An exposed β-strand poses two chemical problems for a binder: its backbone needs hydrogen-bond partners, and the side chains around it need surfaces of matching shape and polarity. The site on this target, an RNA-binding protein from unclassified Flavobacteriaceae, combined a largely hydrophobic strand with neighboring loops that carried charged residues.

Target sequence: MKPTPAIDAFWKRFLKSHGISNHPCPVVFYFCDNRHDADTCAALVVAGIKQATAPSQWWFDKHKEALPRIGEYSVITNWSGEPQAVIQTAAVMVVPFGQVDAAFAYAEGEGDRSLAEWQRVHRSYYAREIGCNESKITNEFKVVCHRFRCIFSD

Starting minibinder, 84 residues: GTISFYAKKAKGKFYVTIDYDEDGNVLLIKLDKVDELPEDFPSDVKKKTYKVPGLKVEYELLSENKLRITATNKDGDEEIFTLS

A model of the two together, with the target as the first chain:
């Protein structure tokens, strides 16, 4: 997503509040693939409940996007593109689907926060994203386990 | 920079890749499941250390399925990753 004036202004408020100078506006994104979930996830990040996200490696490969790296900032928007939070990447692990553990599922903060529900929801999500049957989302499917901290909202 | 090494726990064999910057800050870690380990991989390894310019990486098997990887830069800063 390209920055808008609202996003640029939000980013500058963050920089001022944290005494940071000369940092360009970072990657901007929203969660999930629909309004309800994107807005809910953004609110969970602001509340400190959602501290992780799990995009597929397939998505980064398809869109030729760089993986997140520890220390990088990002701006989270809601579905409408309104800035909601600045997050800072705390950990990035690319792992097979079958190696995602309960601690990560809990950190993602969605639903009942259990690993079993995480697996069900994410298998469905990745299948929709790729346009394939859920059976193709095997335990070897590569997941980007992206942990972060919300460091600013206003 | 990049450092790669093989690791093993009871539930799998892995090729681990760590990307780091010129100051030794870890940027990301990747785990690729593999079918085979190299012939020279110790059969009962519980701890192993890898050193490259600017980074020391320690592999430690904490239990049969719990693997800890610790990356330490020249300033003594540590990044710790655990696989269960």
């Amino acid at each position: 997503m390209k920055p808008t004036p609202a996003i640029d202004a939000f980013w500058k408020r963050f920089l001022k509040s944290h005494g940071i100078s000369n940092h360009p506006c970072p990657v901007v994104f929203y969660f999930c693939d629909n309004r309800h979930d994107a807005d809910t996830c953004a609110a969970l990040v602001v509340a400190g409940i959602k501290q992780a996200t799990a995009p597929s490696q397939w998505w980064f490969d398809k869109h030729k996007e760089a993986l997140p790296r520890i220390g990088e900032y990002s701006v989270i928007t809601n579905w409408s593109g309104e800035p909601q939070a600045v997050i800072q990447t705390a950990a990035v692990m690319v792992v097979p689907f079958g190696q995602v553990d309960a601690a990560f599922a809990y950190a993602e903060g969605e639903g009942d926060r259990s690993l079993a529900e995480w697996q069900r929801v994410h298998r469905s999500y990745y299948a929709r994203e790729i346009g394939c049957n859920e059976s193709k989302i095997t335990n070897e499917f590569k997941v980007v386990c992206h942990r972060f901290r919300c460091i600013f909202s206003d | 920079g990049t450092i790669s090494f093989y690791a093993k726990k009871a539930k799998g064999k892995f090729y681990v890749t760590i990307d780091y910057d010129e100051d030794g800050n870890v940027l990301l870690i990747k785990l690729d499941k593999v079918d085979e380990l190299p012939e020279d991989f110790p059969s009962d390894v519980k701890k192993k250390t890898y050193k490259v310019p600017g980074l020391k990486v320690e592999y430690e098997l904490l239990s049969e399925n719990k693997l800890r990887i610790t990356a330490t830069n020249k300033d003594g800063d540590e990044e710790i990753f655990t696989l269960s």

Nothing here was measured, since the structures were predictions and each outcome was computed from the modelled interface.

In the starting design, the binder's third strand paired with the target through backbone hydrogen bonds, from Ile29 to target Val92 and Val94, and from Leu31 to target Val94. Each variant was made from the best design so far, called the template, and compared with it. All mutations were in the binder.

The first variant combined Asp19Gln and Phe81Trp. Asp19, on the second strand, had grazed target Arg69, while Phe81, on the seventh, had rested against target Ile70 and Met93. The pair was predicted to be damaging, and no reliable complex emerged. The larger indole may have crowded the interface, or the lost negative charge may have mattered near the arginine.

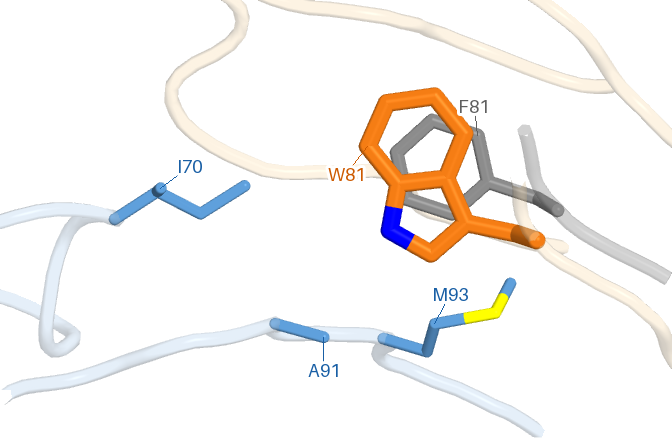
Phe81Trp is shown with the old side chain in gray, the new one in orange, and target Ile70, Ala91 and Met93 in blue. These views use one predicted model apiece and draw its polar contacts as dashes; the text counts only contacts that most of the models share.

Phe14Thr came together with Val26Tyr. Phe14, on the second strand, had lain against target Gln99, and the loop residue Val26 had just reached target Ile70. This combination was computed to be unfavorable. The binder could not be placed with confidence, so lost aromatic surface and added loop bulk were both possible causes.

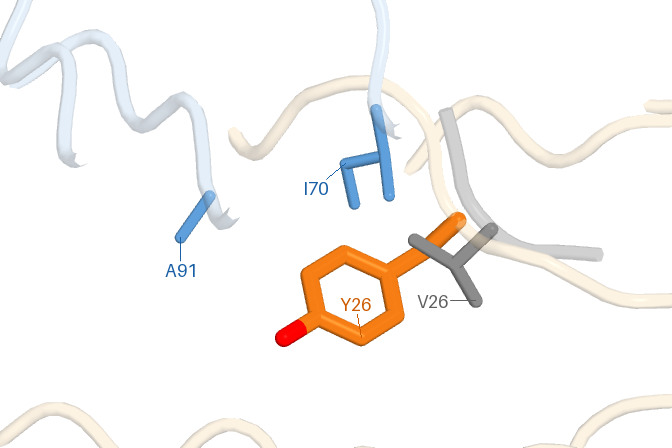
Val26Tyr is shown beside target Ile70 and Ala91.

Val26Ile added one carbon to the valine that skimmed target Ile70. It was predicted to be tolerated, with no clear gain, and the template kept valine. Isoleucine made fuller contact with Ile70, but apparently too little was added to matter.

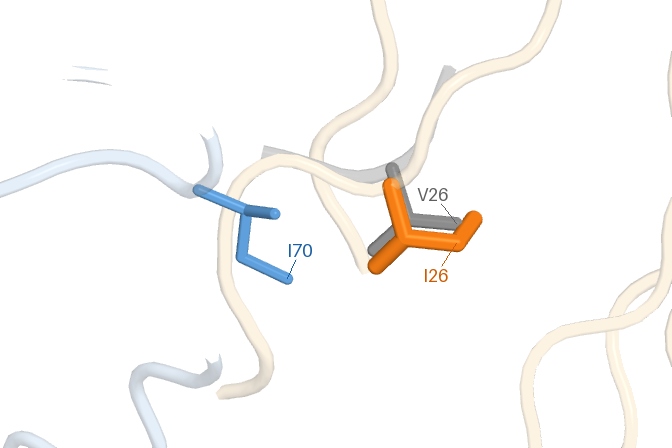
Val26Ile is shown with target Ile70.

Tyr20Phe removed the hydroxyl from a second-strand residue with no consistent target contact. The mutation was computed to be neutral and was not carried forward. Phenylalanine found no lasting partner either, as expected of a position outside the interface.

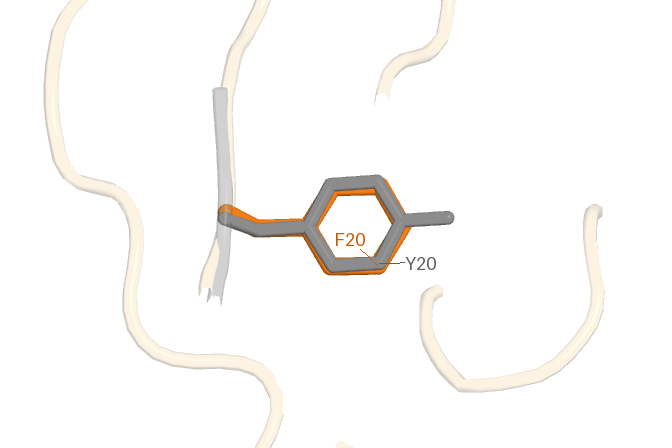
Tyr20Phe is shown with no target residue near enough to draw.

Asp19Glu lengthened the acidic side chain that had only brushed target Arg69. This was predicted to be advantageous, and the variant became the template. Glu19 formed a salt bridge with Arg69, and binder Leu28 also gained contact with that arginine. The extra methylene probably gave the carboxylate the reach that aspartate lacked.

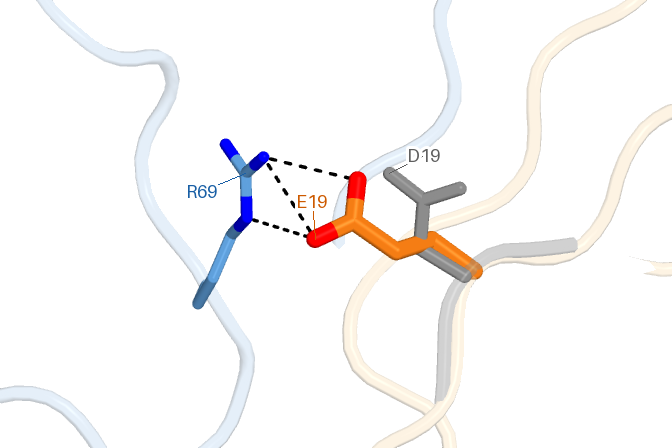
Asp19Glu is shown with target Arg69.

Leu28Phe and Phe81Tyr were made together. Leu28, on the third strand, had nestled among target Leu67, Arg69 and Val92, and Phe81 in this template had touched target Ile70. The result was computed to be strongly unfavorable, with no dependable binding mode. A rigid ring may have fitted poorly in the leucine's space, or the new hydroxyl may have been costly to bury.

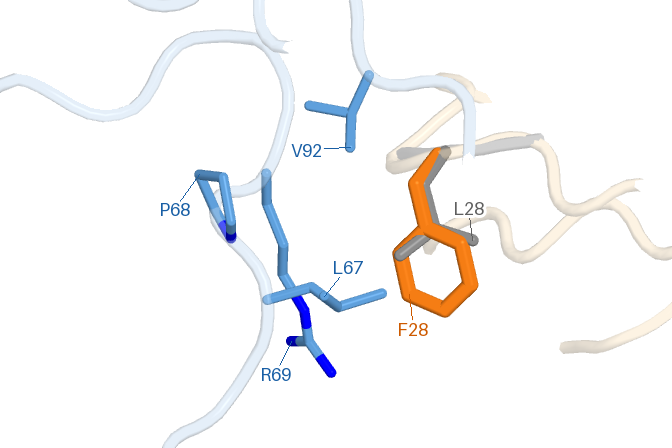
Leu28Phe is shown among target Leu67, Pro68, Arg69 and Val92.

Phe14Arg put a flexible, positively charged side chain in place of the ring lying against target Gln99. It was predicted to be severely damaging. The binder's position became uncertain, which suggested that the flat, nonpolar ring had supported either the contact or the binder's own sheet.

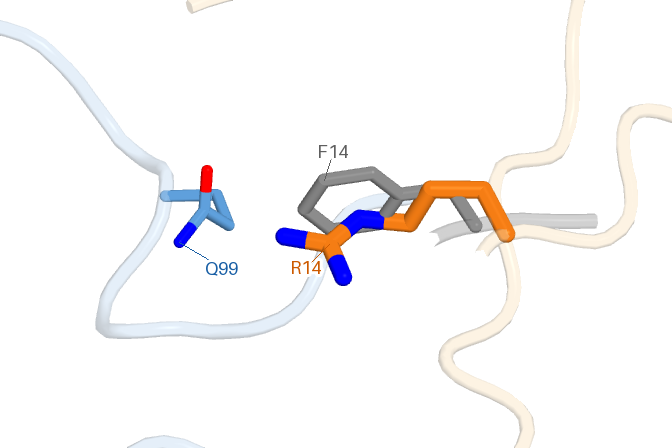
Phe14Arg is shown next to target Gln99.

Another variant joined Leu27Phe with Phe81Asp. Leu27, on the third strand, had leaned on target Arg69 and shared a backbone hydrogen bond with target Ile70, which binder Phe81 also touched. Together they were computed to be highly unfavorable, and no convincing complex was modelled. A carboxylate beside a hydrophobic patch was a plausible cause, although the bulkier residue 27 could also have contributed.

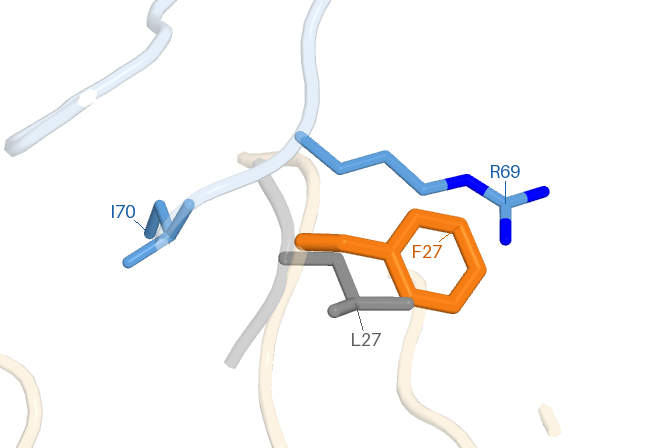
Leu27Phe is shown with target Arg69 and Ile70.

Val26Tyr was then made alone, replacing the valine at the fringe of target Ile70. The mutation was predicted to be very damaging and left the binder without a trustworthy placement. Since isoleucine had been tolerated, the loop seemed to have room for a small aliphatic extension but not for an aromatic ring.

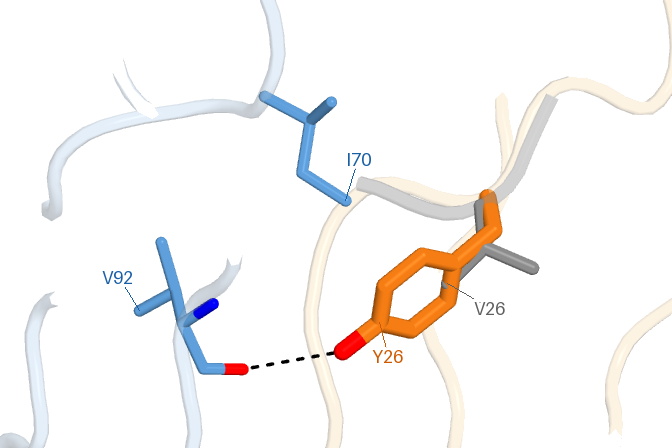
Val26Tyr is shown near target Ile70 and Val92.

Leu31Asn changed a residue whose backbone bonded to target Val94 and whose side chain covered target Val95 and Pro96. The exchange was computed to be strongly unfavorable, and the model gave no reliable arrangement. Asparagine is branched much like leucine, but its polar amide was probably a poor partner for these nonpolar residues.

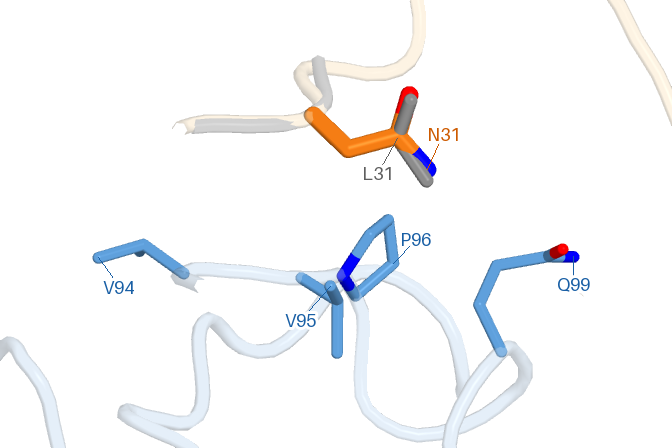
Leu31Asn is shown with target Val94, Val95, Pro96 and Gln99.

Ile29Trp was paired with Phe81Tyr. Besides its backbone bonds, Ile29 had contacted target Met93, while Phe81 had touched target Ile70. The pair was predicted to be tolerated, and the template stayed unchanged. Trp29 kept the isoleucine's contacts and Tyr81 lay against Met93, but binder Lys9 lost its hydrogen bond to target Gln99 and binder Leu83 lost contact with Met93. This tolerance cast suspicion on Leu28Phe in the earlier pairing with Phe81Tyr, without isolating it.

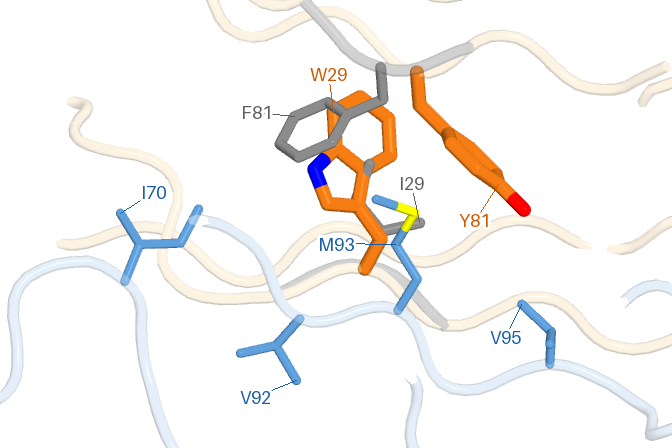
Ile29Trp and Phe81Tyr are shown with target Ile70, Val92, Met93 and Val95.

Ile29Met replaced the β-branched residue beside target Met93 with an unbranched one. Computed to be favorable, it entered the template. Met29 kept the same backbone bonds and the same packing partner, so the contacts did not explain the gain.

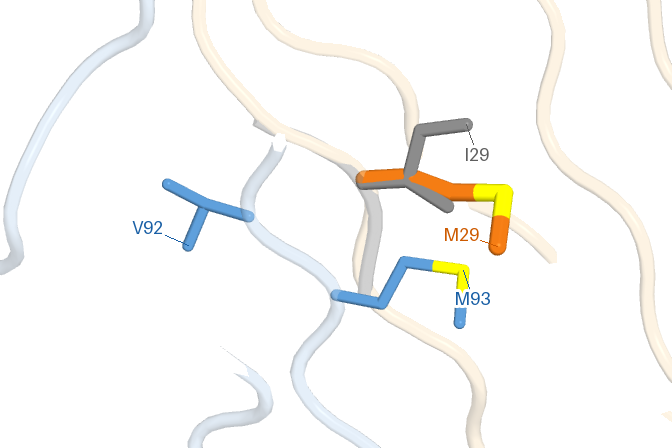
Ile29Met is shown beside target Val92 and Met93.

Lys11Thr and Met29Leu came as a pair. Lys11, in a loop, had made no persistent target contact, whereas Met29 had paired with the target strand and touched its Met93. This variant was predicted to be advantageous, and both mutations were carried forward. Thr11 formed a hydrogen bond to target Gln99, while Leu29 kept the backbone bonds but lost the Met93 contact. The new hydrogen bond may have helped, but neither mutation was tested alone.

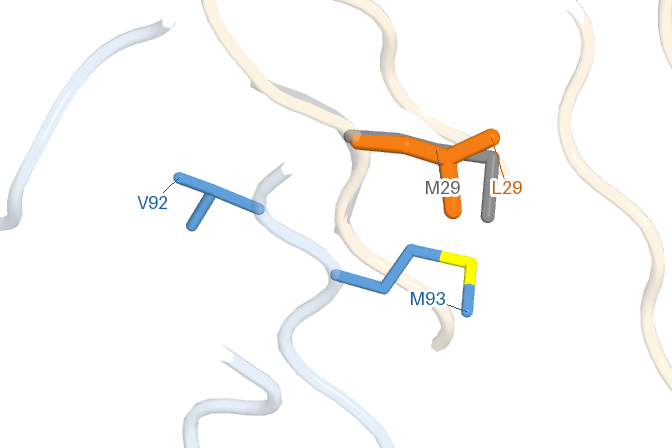
Met29Leu is shown with target Val92 and Met93.

Val26Trp introduced an indole where valine had lightly touched target Ile70. It was computed to be highly unfavorable. Trp26 settled against target Arg69, while binder Glu19 lost its salt bridge and binder Leu27 lost both its Arg69 contact and its backbone bond to Ile70. The ring appeared to displace several useful interactions, consistent with the intolerance of tyrosine here.

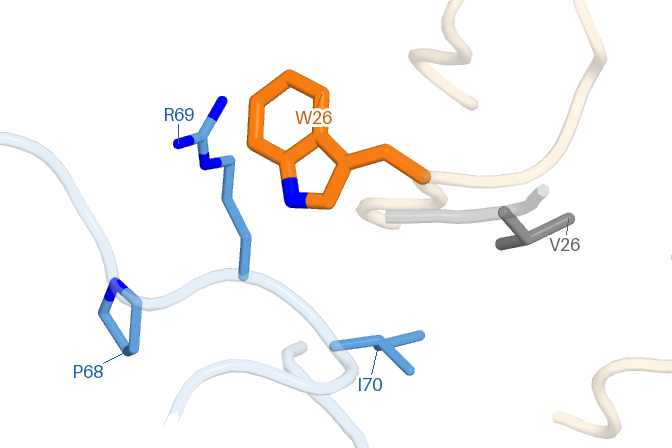
Val26Trp is shown with target Pro68, Arg69 and Ile70.

Thr11Asn was combined with Leu31Ala. Thr11 had hydrogen-bonded to target Gln99, and the Leu31 side chain in this template had contacted target Val95, Pro96 and Gln99. The combination was predicted to be damaging. Asn11 scarcely reached Gln99, and Ala31 retained only the backbone bond to target Val94. Binder Leu83 gained contact with Val95 and Gln99, and binder Ser84 hydrogen-bonded to target Asp101, but these additions apparently did not offset the losses.

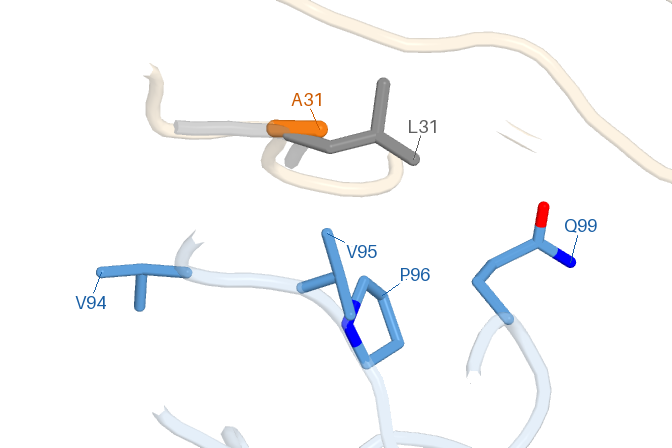
Leu31Ala is shown beside target Val94, Val95, Pro96 and Gln99.

Leu29Asp placed a charge on the residue whose backbone paired with target Val92 and Val94. It was computed to be strongly unfavorable, and no credible complex resulted. Aspartate is a poor strand former and costly to desolvate, which may explain why it fared so differently from isoleucine, tryptophan, methionine and leucine.

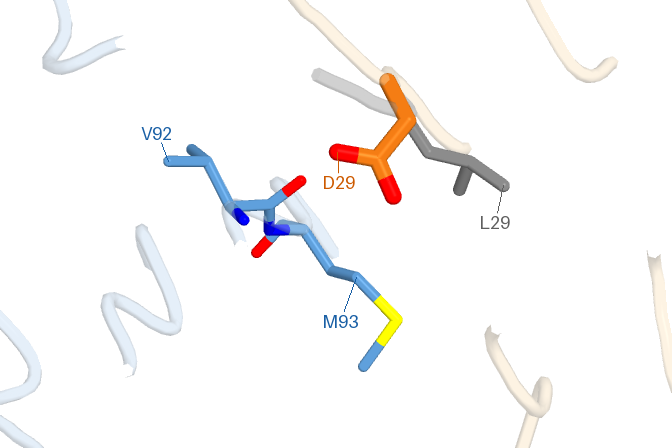
Leu29Asp is shown laid onto the template's pose, with target Val92 and Met93.

The best design overall carried Lys11Thr, Asp19Glu and Ile29Leu relative to the start. It was computed to be far more favorable than the starting design, and its interface was modelled with confidence.

Final sequence: GTISFYAKKATGKFYVTIEYDEDGNVLLLKLDKVDELPEDFPSDVKKKTYKVPGLKVEYELLSENKLRITATNKDGDEEIFTLS

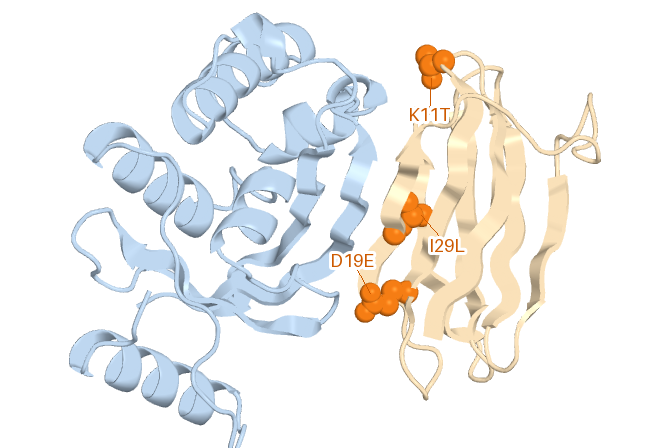
The whole final complex is shown with the target in pale blue, the binder in pale orange, and side chains that differ from the start as orange spheres.

The predictions favored a binder strand whose backbone bonded to target Ile70, Val92 and Val94 through positions 27, 29 and 31. Position 29 accepted several hydrophobic shapes, while position 31 did best with leucine covering target Val95 and Pro96. Around this strand, the models preferred a glutamate at 19 long enough to reach target Arg69, phenylalanine at 14 against target Gln99, and valine or isoleucine at 26. A hydrogen-bonding threonine at 11, leucines at 27 and 28, and an aromatic ring at 81 also belonged to the favored design, though the evidence came only from paired mutations. Salt bridges from binder Asp32 and Lys33 to target Lys142 and Glu140, respectively, were present but never varied. The clearest predicted liabilities were aromatic bulk at 26, arginine at 14, aspartate at 29 and asparagine at 31.